# A Nanobody Against the Helical Face of a DUF2493 Protein

A tyrosine stood out on one helix of the binding site, its ring ringed by side chains of the starting nanobody. It belonged to the target, a DUF2493 domain-containing protein from Bacillota, and its neighbors formed a mostly helical surface of mixed hydrophobic and charged character. All structures and binding outcomes here were computed, and none came from an assay.

Target sequence, possibly one domain of the protein: MKIAIVGSRNINVDNIEKYLPENITEIISGGAKGVDTCAKKYALEKNIKFKEFIPQYNHYRKYAPLKRNIDIIEYSDKILIFWDGKSRGTKFVIEECKKRNADFIVYIK

Starting nanobody (VHH): QVQLQESGGGLVQAGGSLRLSCAASGSITRFSFMGWYRQAPGKQREFVAISFRTLPYYAGSVKGRFTISRDNAKNTVYLQMNSLEPEDTAVYYCNVYRRLRDYWGQGTQVTVSA

Folding the sequences together gives this model.
């Protein structure tokens, strides 16, 4: 299972393992501070394949973060979202997951 | 799998207008990102305009002169170019993005004479 772990820049996720499904083949995140960094550190610590989608500002300009988030949703089998209830980037991910009927879970922290 | 055919380029005098078209081989509603890029001789390809769904964004050098639009019924993306300047001379490329892949047209030449 390809699992995305994304969320707000001001959240640290303790005990990431507690939220994870079984049979993970790859962890995906977006390269931001906060949740994304926690996901990267966990994947490296556990020797799990890690994929990072970085915004391509030269090509997509101000839409680069939105495009990166869409790539994460389309690439992943399931998306874990840790949201502070405020950040607009994480709200966009949630709304896009709903539109696409993606397999996702939101944890408000 | 996606074919893009550009048209509408040509030679025009400074101050003139051209409308570029980019016809897609299938429904364009499946593409959230559609755009126009250009390449002048000896330069890197540069951003001109992009649409996220129906929300446009422009390079500073063309803002107010160029307009990106789309016609879903015709599966076509447009670039209306007004108040053309010699510095707008380039090959113009249509771009669409879907499912981790960019698709490009073959380009259409725009030449603006002084």
């Amino acid at each position: 299972m390809k699992i995305a772990i994304v969320g707000s820049r001001n959240i640290n996720v303790d005990n990431i393992e507690k939220y994870l499904p079984e049979n993970i083949t790859e962890i995906i995140s977006g390269g931001a501070k906060g949740v994304d960094t926690c996901a990267k550190k966990y994947a490296l610590e556990k020797n799990i394949k890690f994929k990072e989608f970085i915004p391509q500002y030269n090509h997509y300009r101000k839409y680069a973060p939105l495009k990166r988030n869409i790539d994460i949703i389309e690439y992943s089998d399931k998306i874990l979202i840790f949201w502070d209830g405020k950040s607009r980037g994480t709200k966009f991910v949630i709304e896009e997951c709903k539109k696409r009927n993606a397999d996702f879970i939101v944890y408000i922290k | 799998q996606v074919q893009l055919q550009e048209s509408g380029g040509g030679l025009v005098q400074a101050g003139g207008s051209l409308r570029l078209s980019c016809a897609a081989s299938g429904s364009i509603t499946r593409f959230s990102f559609m755009g126009w890029y250009r390449q002048a001789p000896g330069k890197q390809r540069e951003f001109v305009a992009i649409s996220f769904r129906t929300l446009p964004y422009y390079a500073g050098s063309v803002k107010g002169r160029f307009t990106i639009s789309r016609d879903n019924a015709k599966n076509t993306v447009y670039l209306q170019m007004n108040s053309l300047e010699p510095e707008d001379t380039a090959v113009y490329y249509c771009n669409v993005y879907r499912r981790l892949r960019d698709y490009w047209g073959q380009g259409t030449q725009v030449t603006v004479s002084a």

Residues are numbered sequentially along each chain, without an antibody numbering scheme. The tyrosine was the target's Y63. Each variant was built from the working design, meaning the best binder up to that point, and compared with it.

## CDR1 and CDR3 along the central helix

The first substitution was F to Q at position 33, in CDR1. The phenylalanine had rested against the target's Y60, Y63, K67 and I70. In silico, the variant's affinity declined steeply relative to the working design. No reliable bound arrangement emerged, so its contacts could not be read. A polar amide was probably a poor substitute for a ring among tyrosines, an isoleucine and the hydrocarbon stem of a lysine.

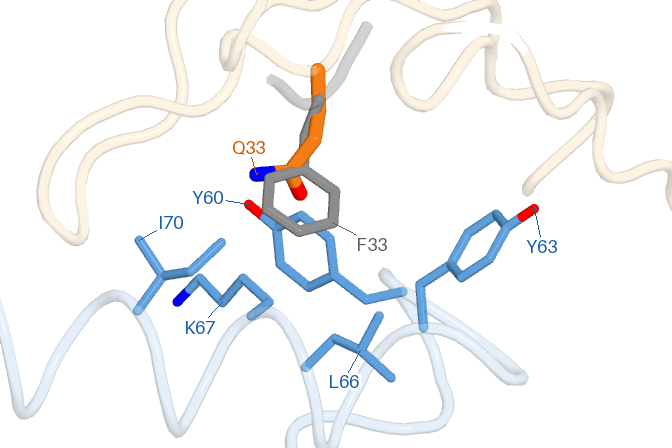
F to Q at position 33, laid onto the earlier design's pose near target Y60, Y63, L66, K67 and I70, with the old side chain gray, the new one orange and target residues blue. These views use one predicted model apiece and draw its polar contacts as dashes; a bond that most other predictions lack is treated as absent in the text.

The next variant combined Y to H at position 97 with D to H at position 102, both in CDR3. Y97 had lain against the target's K67 and D71 and hydrogen-bonded to both, while D102 had bonded to the target's Y60. Predicted association was strongly disfavored relative to the working design. H97 bonded to Y60 and K67 but no longer reached D71, and H102 met the target's H59 and Y60, keeping a bond to the latter. Losing D71 may have mattered, although neither substitution could be blamed separately.

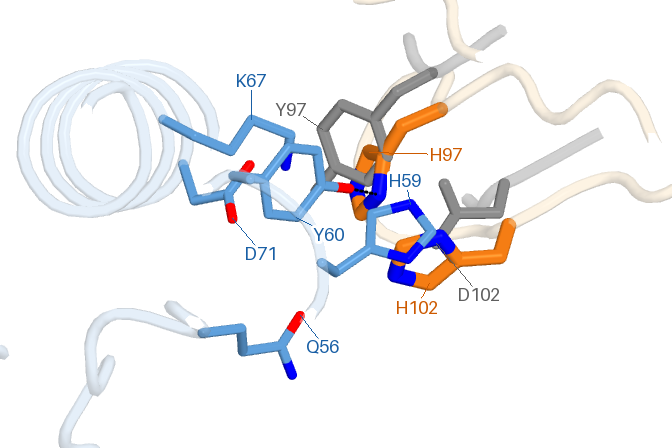
Y to H at position 97 and D to H at position 102, with target H59, Y60, K67 and D71.

Y to K at position 97 changed only the tyrosine that spanned the target's K67 and D71. With lysine, the binder was predicted to grip the target less well. K97 still touched K67, bringing positive charges together, and made neither hydrogen bond. Tyrosine likely suited this spot because its ring offered a flat surface and its neutral hydroxyl could both donate and accept a bond.

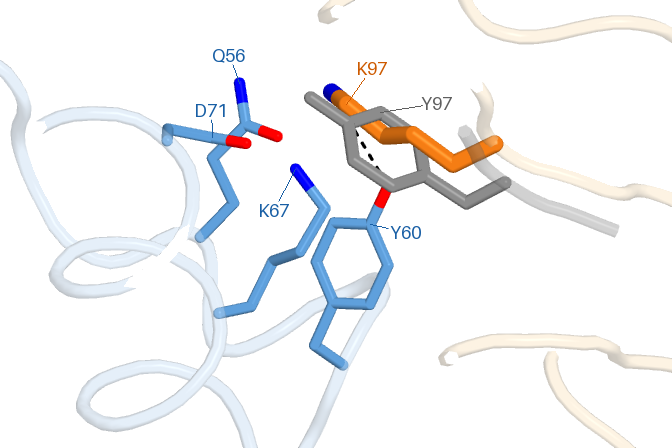
Y to K at position 97, with target Y60, K67 and D71.

## CDR2 and its neighbors on the target

S to T at position 51 altered a CDR2 residue that had no consistent contact with the target. Modelled recognition was poorer than in the working design. The threonine only grazed the target's Y63, which did not explain the loss. Its branched side chain may have disturbed the loop.

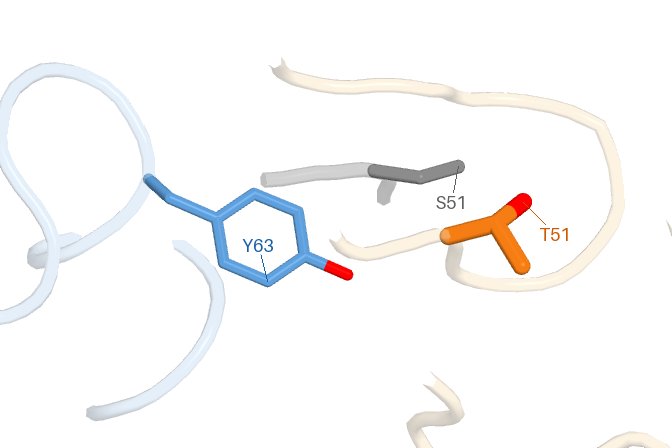
S to T at position 51, with target Y63.

R to D at position 53 reversed a charge in CDR2. The arginine had formed a salt bridge with the target's E96 while lying near the target's positive K99 and R100. Computed affinity fell far below that of the working design, and the complex had no dependable pose. A short acidic side chain would be expected to give up the bridge and repel E96, and the nearby positive charges apparently did not compensate.

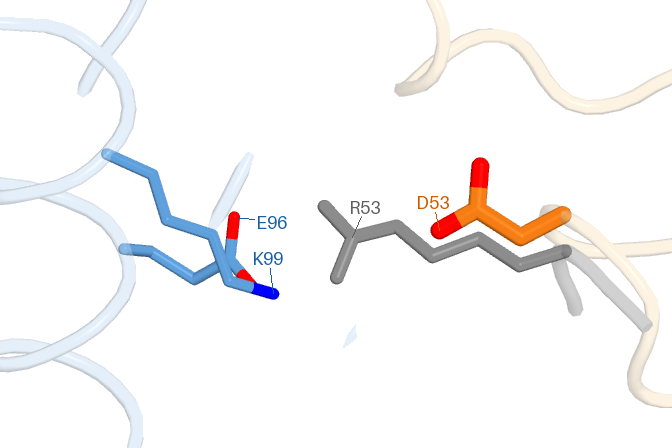
R to D at position 53, with target E96 and K99.

P to Y at position 56 replaced a proline that had just brushed the target's Y63. The models favored this variant's association over that of the working design, and Y56 was carried forward. The new tyrosine made no lasting target contact, but the binder's framework Y37 gained a hydrogen bond to Y63. The benefit was therefore probably indirect: removing proline's backbone constraint may have let the binder settle differently.

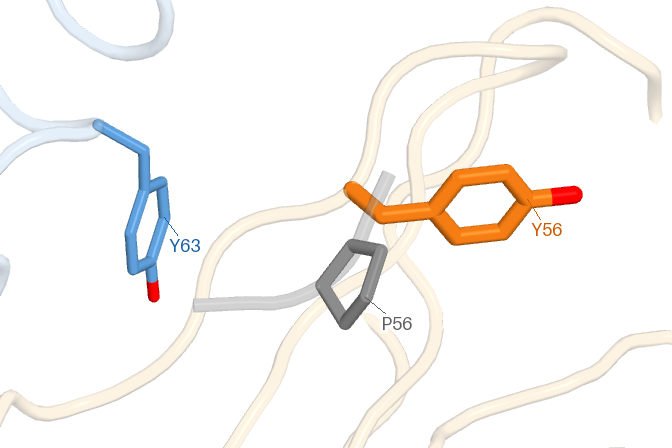
P to Y at position 56, with target Y63.

Y to F at position 57 removed the hydroxyl from a ring that, in the updated working design, lay against the target's K62, Y63 and L66. The predicted grip was about the same, and Y57 stayed. Phenylalanine touched the same residues, suggesting that the ring did the work and the hydroxyl added little.

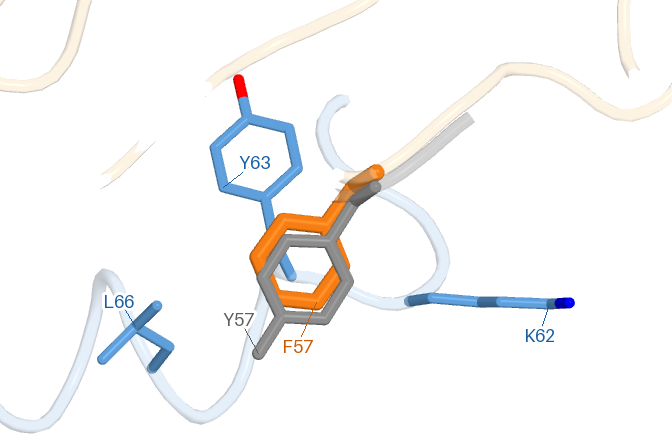
Y to F at position 57, with target K62, Y63 and L66.

## The acidic residues D71, E74 and E96 of the target

Y to D at position 97 came together with L to H at position 100. The tyrosine had bonded to the target's K67 and D71, and the leucine had covered the target's D71 and Y75. Predicted recognition was much poorer than in the working design. D97 formed a salt bridge with K67 but sat near the target's negative D71 and E74, while H100 touched D71, E74 and Y75.

The pose also shifted. The binder's F33 and Y37 picked up contacts with the target's Y60 and H59, respectively, while its R30 lost a backbone bond to the target's K99, and its F31 left the target's K99 and R100. Repulsion at position 97 plausibly outweighed the new salt bridge, though the histidine may have contributed too.

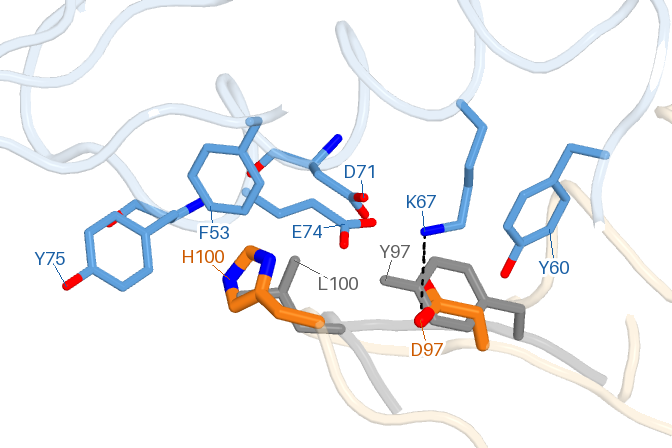
Y to D at position 97 and L to H at position 100, with target K67, D71, E74 and Y75.

R to K at position 53 kept the positive charge that had paired with the target's E96. In silico, affinity declined relative to the working design. Lysine preserved the salt bridge, but the binder's R30 and F31 both lost contact with the target's K99. Charge alone seemed insufficient, and arginine's longer reach and broad guanidinium group may have positioned the neighboring loop better.

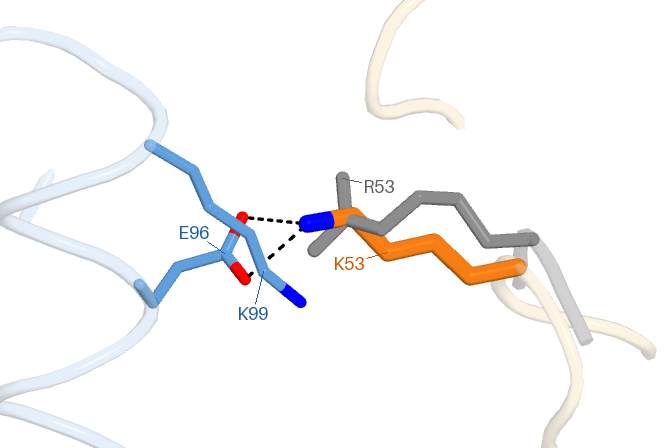
R to K at position 53, with target E96 and K99.

R to K at position 99 made the same exchange in CDR3, where the arginine had used its backbone to hydrogen-bond to the target's E74. Computed association was on par with the working design, which kept its arginine. The bond survived, as was reasonable for an interaction made by the main chain.

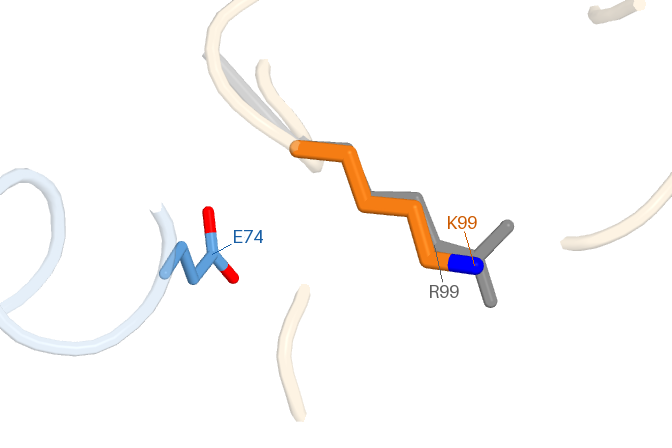
R to K at binder position 99, with target E74.

F to A at position 52 was paired with Y to F at position 97. F52 had nestled against the target's L66, I70 and E96, and Y97 had bonded to its K67 and D71. This binder was predicted to grip the target far worse, and no trustworthy pose was found. Alanine presumably left a hydrophobic gap, while phenylalanine lacked the bonding hydroxyl. Either loss, or both, could have been responsible.

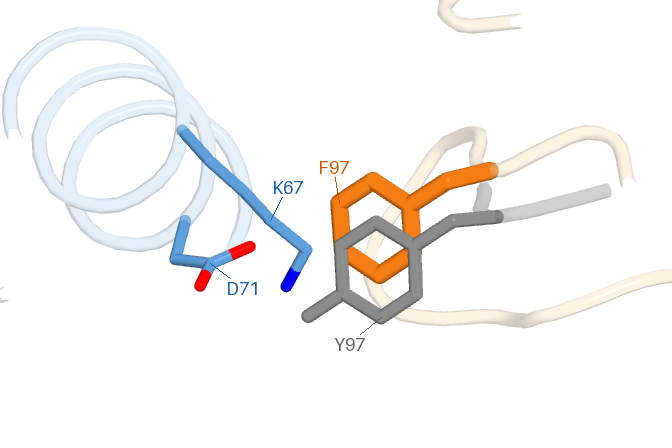
Y to F at position 97, one of the paired substitutions, with target K67 and D71.

L to R at position 100 exchanged the leucine lying on the target's D71 and Y75 for a charged residue. Modelled recognition was poorer than in the working design. The arginine touched both, along with the target's F53, but formed no salt bridge with D71. Elsewhere, the binder's R53 came close to the target's like-charged R100. The patch probably suited a compact nonpolar side chain better than an unpaired charge.

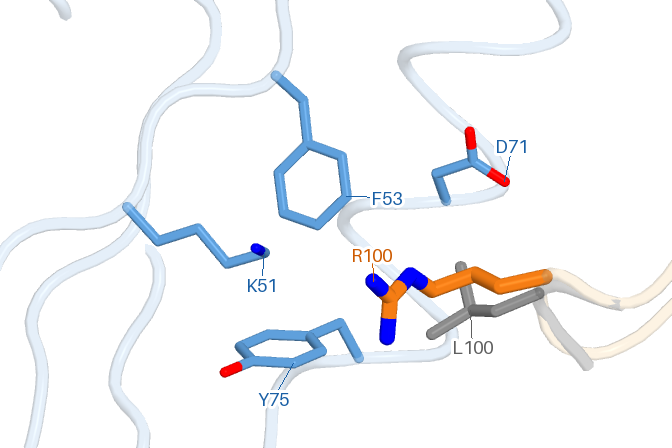
L to R at binder position 100, with target F53, D71 and Y75.

## The helix bearing target E96, K99 and R100

R to Y at position 53 put an aromatic ring in place of the arginine bridged to the target's E96. Predicted affinity dropped below that of the working design. The tyrosine hydrogen-bonded to E96 and leaned on it and the target's K99. The binder's L100 gained contact with the target's F53, but its R30 lost the bond to K99. A neutral hydrogen bond apparently could not replace arginine's ion pair.

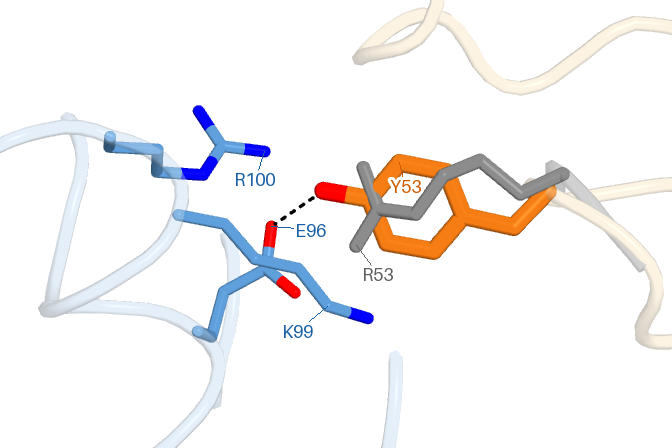
R to Y at position 53, with target E96, K99 and R100.

F to N at position 31 accompanied R to E at position 53. F31 had lain across the target's K99 and R100, and R53 had paired with its E96. Association was heavily disfavored in the models. N31 scarcely reached R100, and E53 formed a salt bridge with K99 instead of E96. The binder's F33 and Y37 traded the target's Y63 for Y60 and H59, respectively, and its R30 lost the bond to K99. The result fitted the earlier decline with an acid at position 53, but the lost ring could also have been costly.

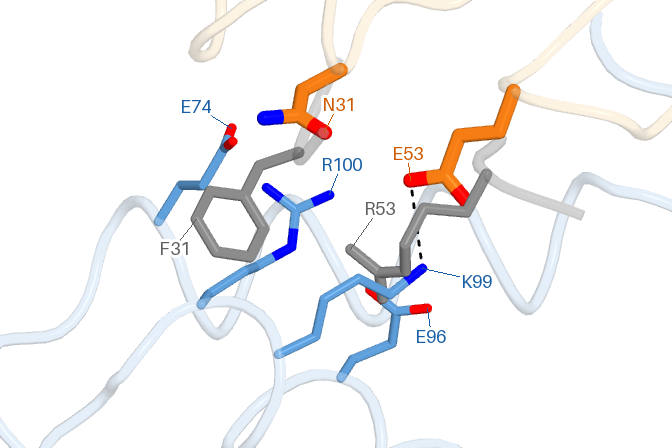
F to N at position 31 and R to E at position 53, with target E96, K99 and R100.

F to Y at position 52 was combined with R to L at position 99. F52 had sat against the target's L66, I70 and E96, and R99 had bonded through its backbone to the target's E74. The binder was predicted to grip the target better, and both substitutions entered the working design. Y52 kept the ring contacts and added hydrogen bonds to the target's E96 and R100, while L99 kept the backbone bond. The binder's L55 gained contact with the target's F92, although its R30 lost the bond to the target's K99. The added hydroxyl offered a plausible explanation, but no variant separated its effect from the leucine's.

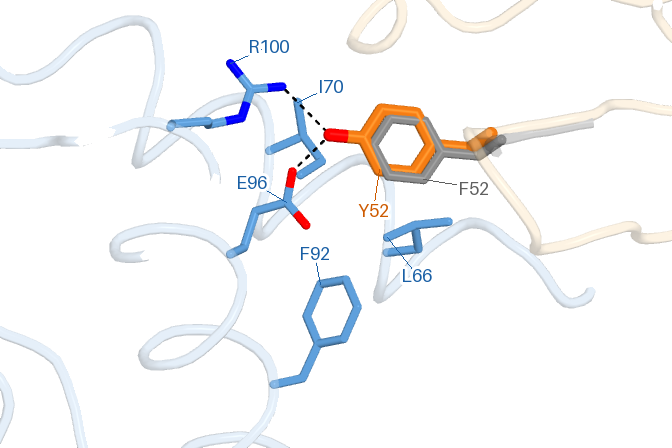
F to Y at position 52, one of the paired substitutions, with target L66, I70, F92, E96 and R100.

F to L at position 31 replaced the ring spanning the target's K99 and R100 with an aliphatic side chain. Computed recognition was far poorer than in the working design. L31 touched R100 and bonded to it through the backbone, but lost K99. The binder's K63 also ceased to lie near the target's like-charged K62, without rescuing the variant. An aromatic face probably suited these long cationic side chains better, through broader packing and perhaps cation–π attraction.

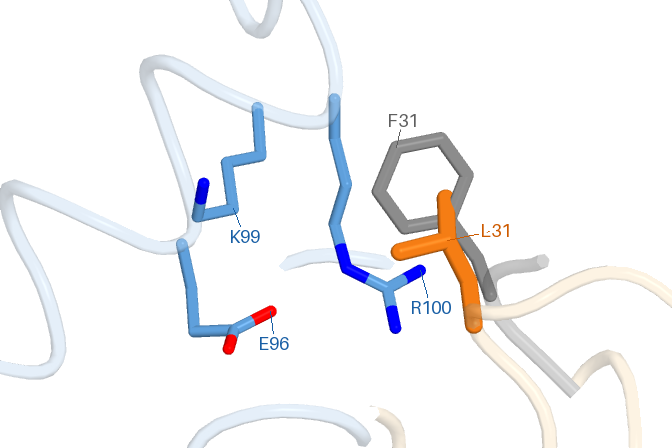
F to L at position 31, with target E96, K99 and R100.

## What the target wanted from a binder

The best design overall carried F to Y at position 52, P to Y at position 56 and R to L at position 99. Its interface was modelled with confidence, and its predicted binding was far better than that of the starting nanobody.

Final nanobody: QVQLQESGGGLVQAGGSLRLSCAASGSITRFSFMGWYRQAPGKQREFVAISYRTLYYYAGSVKGRFTISRDNAKNTVYLQMNSLEPEDTAVYYCNVYRLLRDYWGQGTQVTVSA

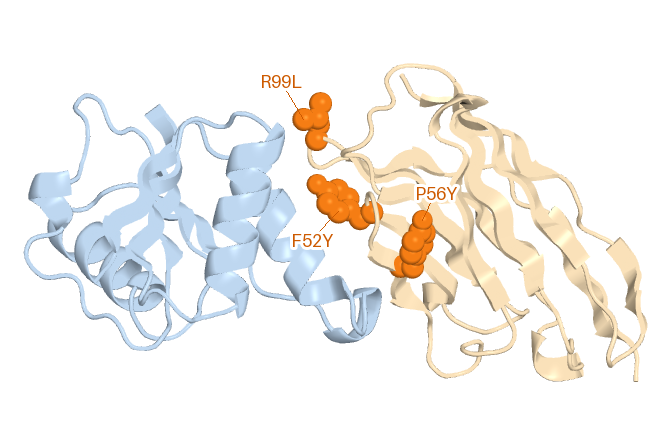
The whole final complex, with the target pale blue, the binder pale orange and the side chains that differ from the start as orange spheres.

The predictions favored aromatic rings at the main contact points: the binder's F33 on the target's Y63, L66, K67 and I70, its F31 across the target's K99 and R100, and either tyrosine or phenylalanine at position 57. Tyrosine was favored where a ring could also hydrogen-bond, at position 97 with the target's K67 and D71 and, on the evidence of a paired substitution, at position 52 with the target's E96 and R100.

The models also preferred arginine at binder position 53, facing the target's E96, and leucine at position 100, against the target's D71 and Y75. Serine did better than threonine at position 51, and tyrosine better than proline at position 56, both probably through loop shape. Position 99 bonded through its backbone and accommodated different side chains.

The changes to avoid, by these predictions, were removing the ring at position 31 or 33, placing an acid at position 53, and introducing charge at position 97 or 100. Where the target's positive and negative residues lay side by side, a new salt bridge did not guarantee better predicted binding.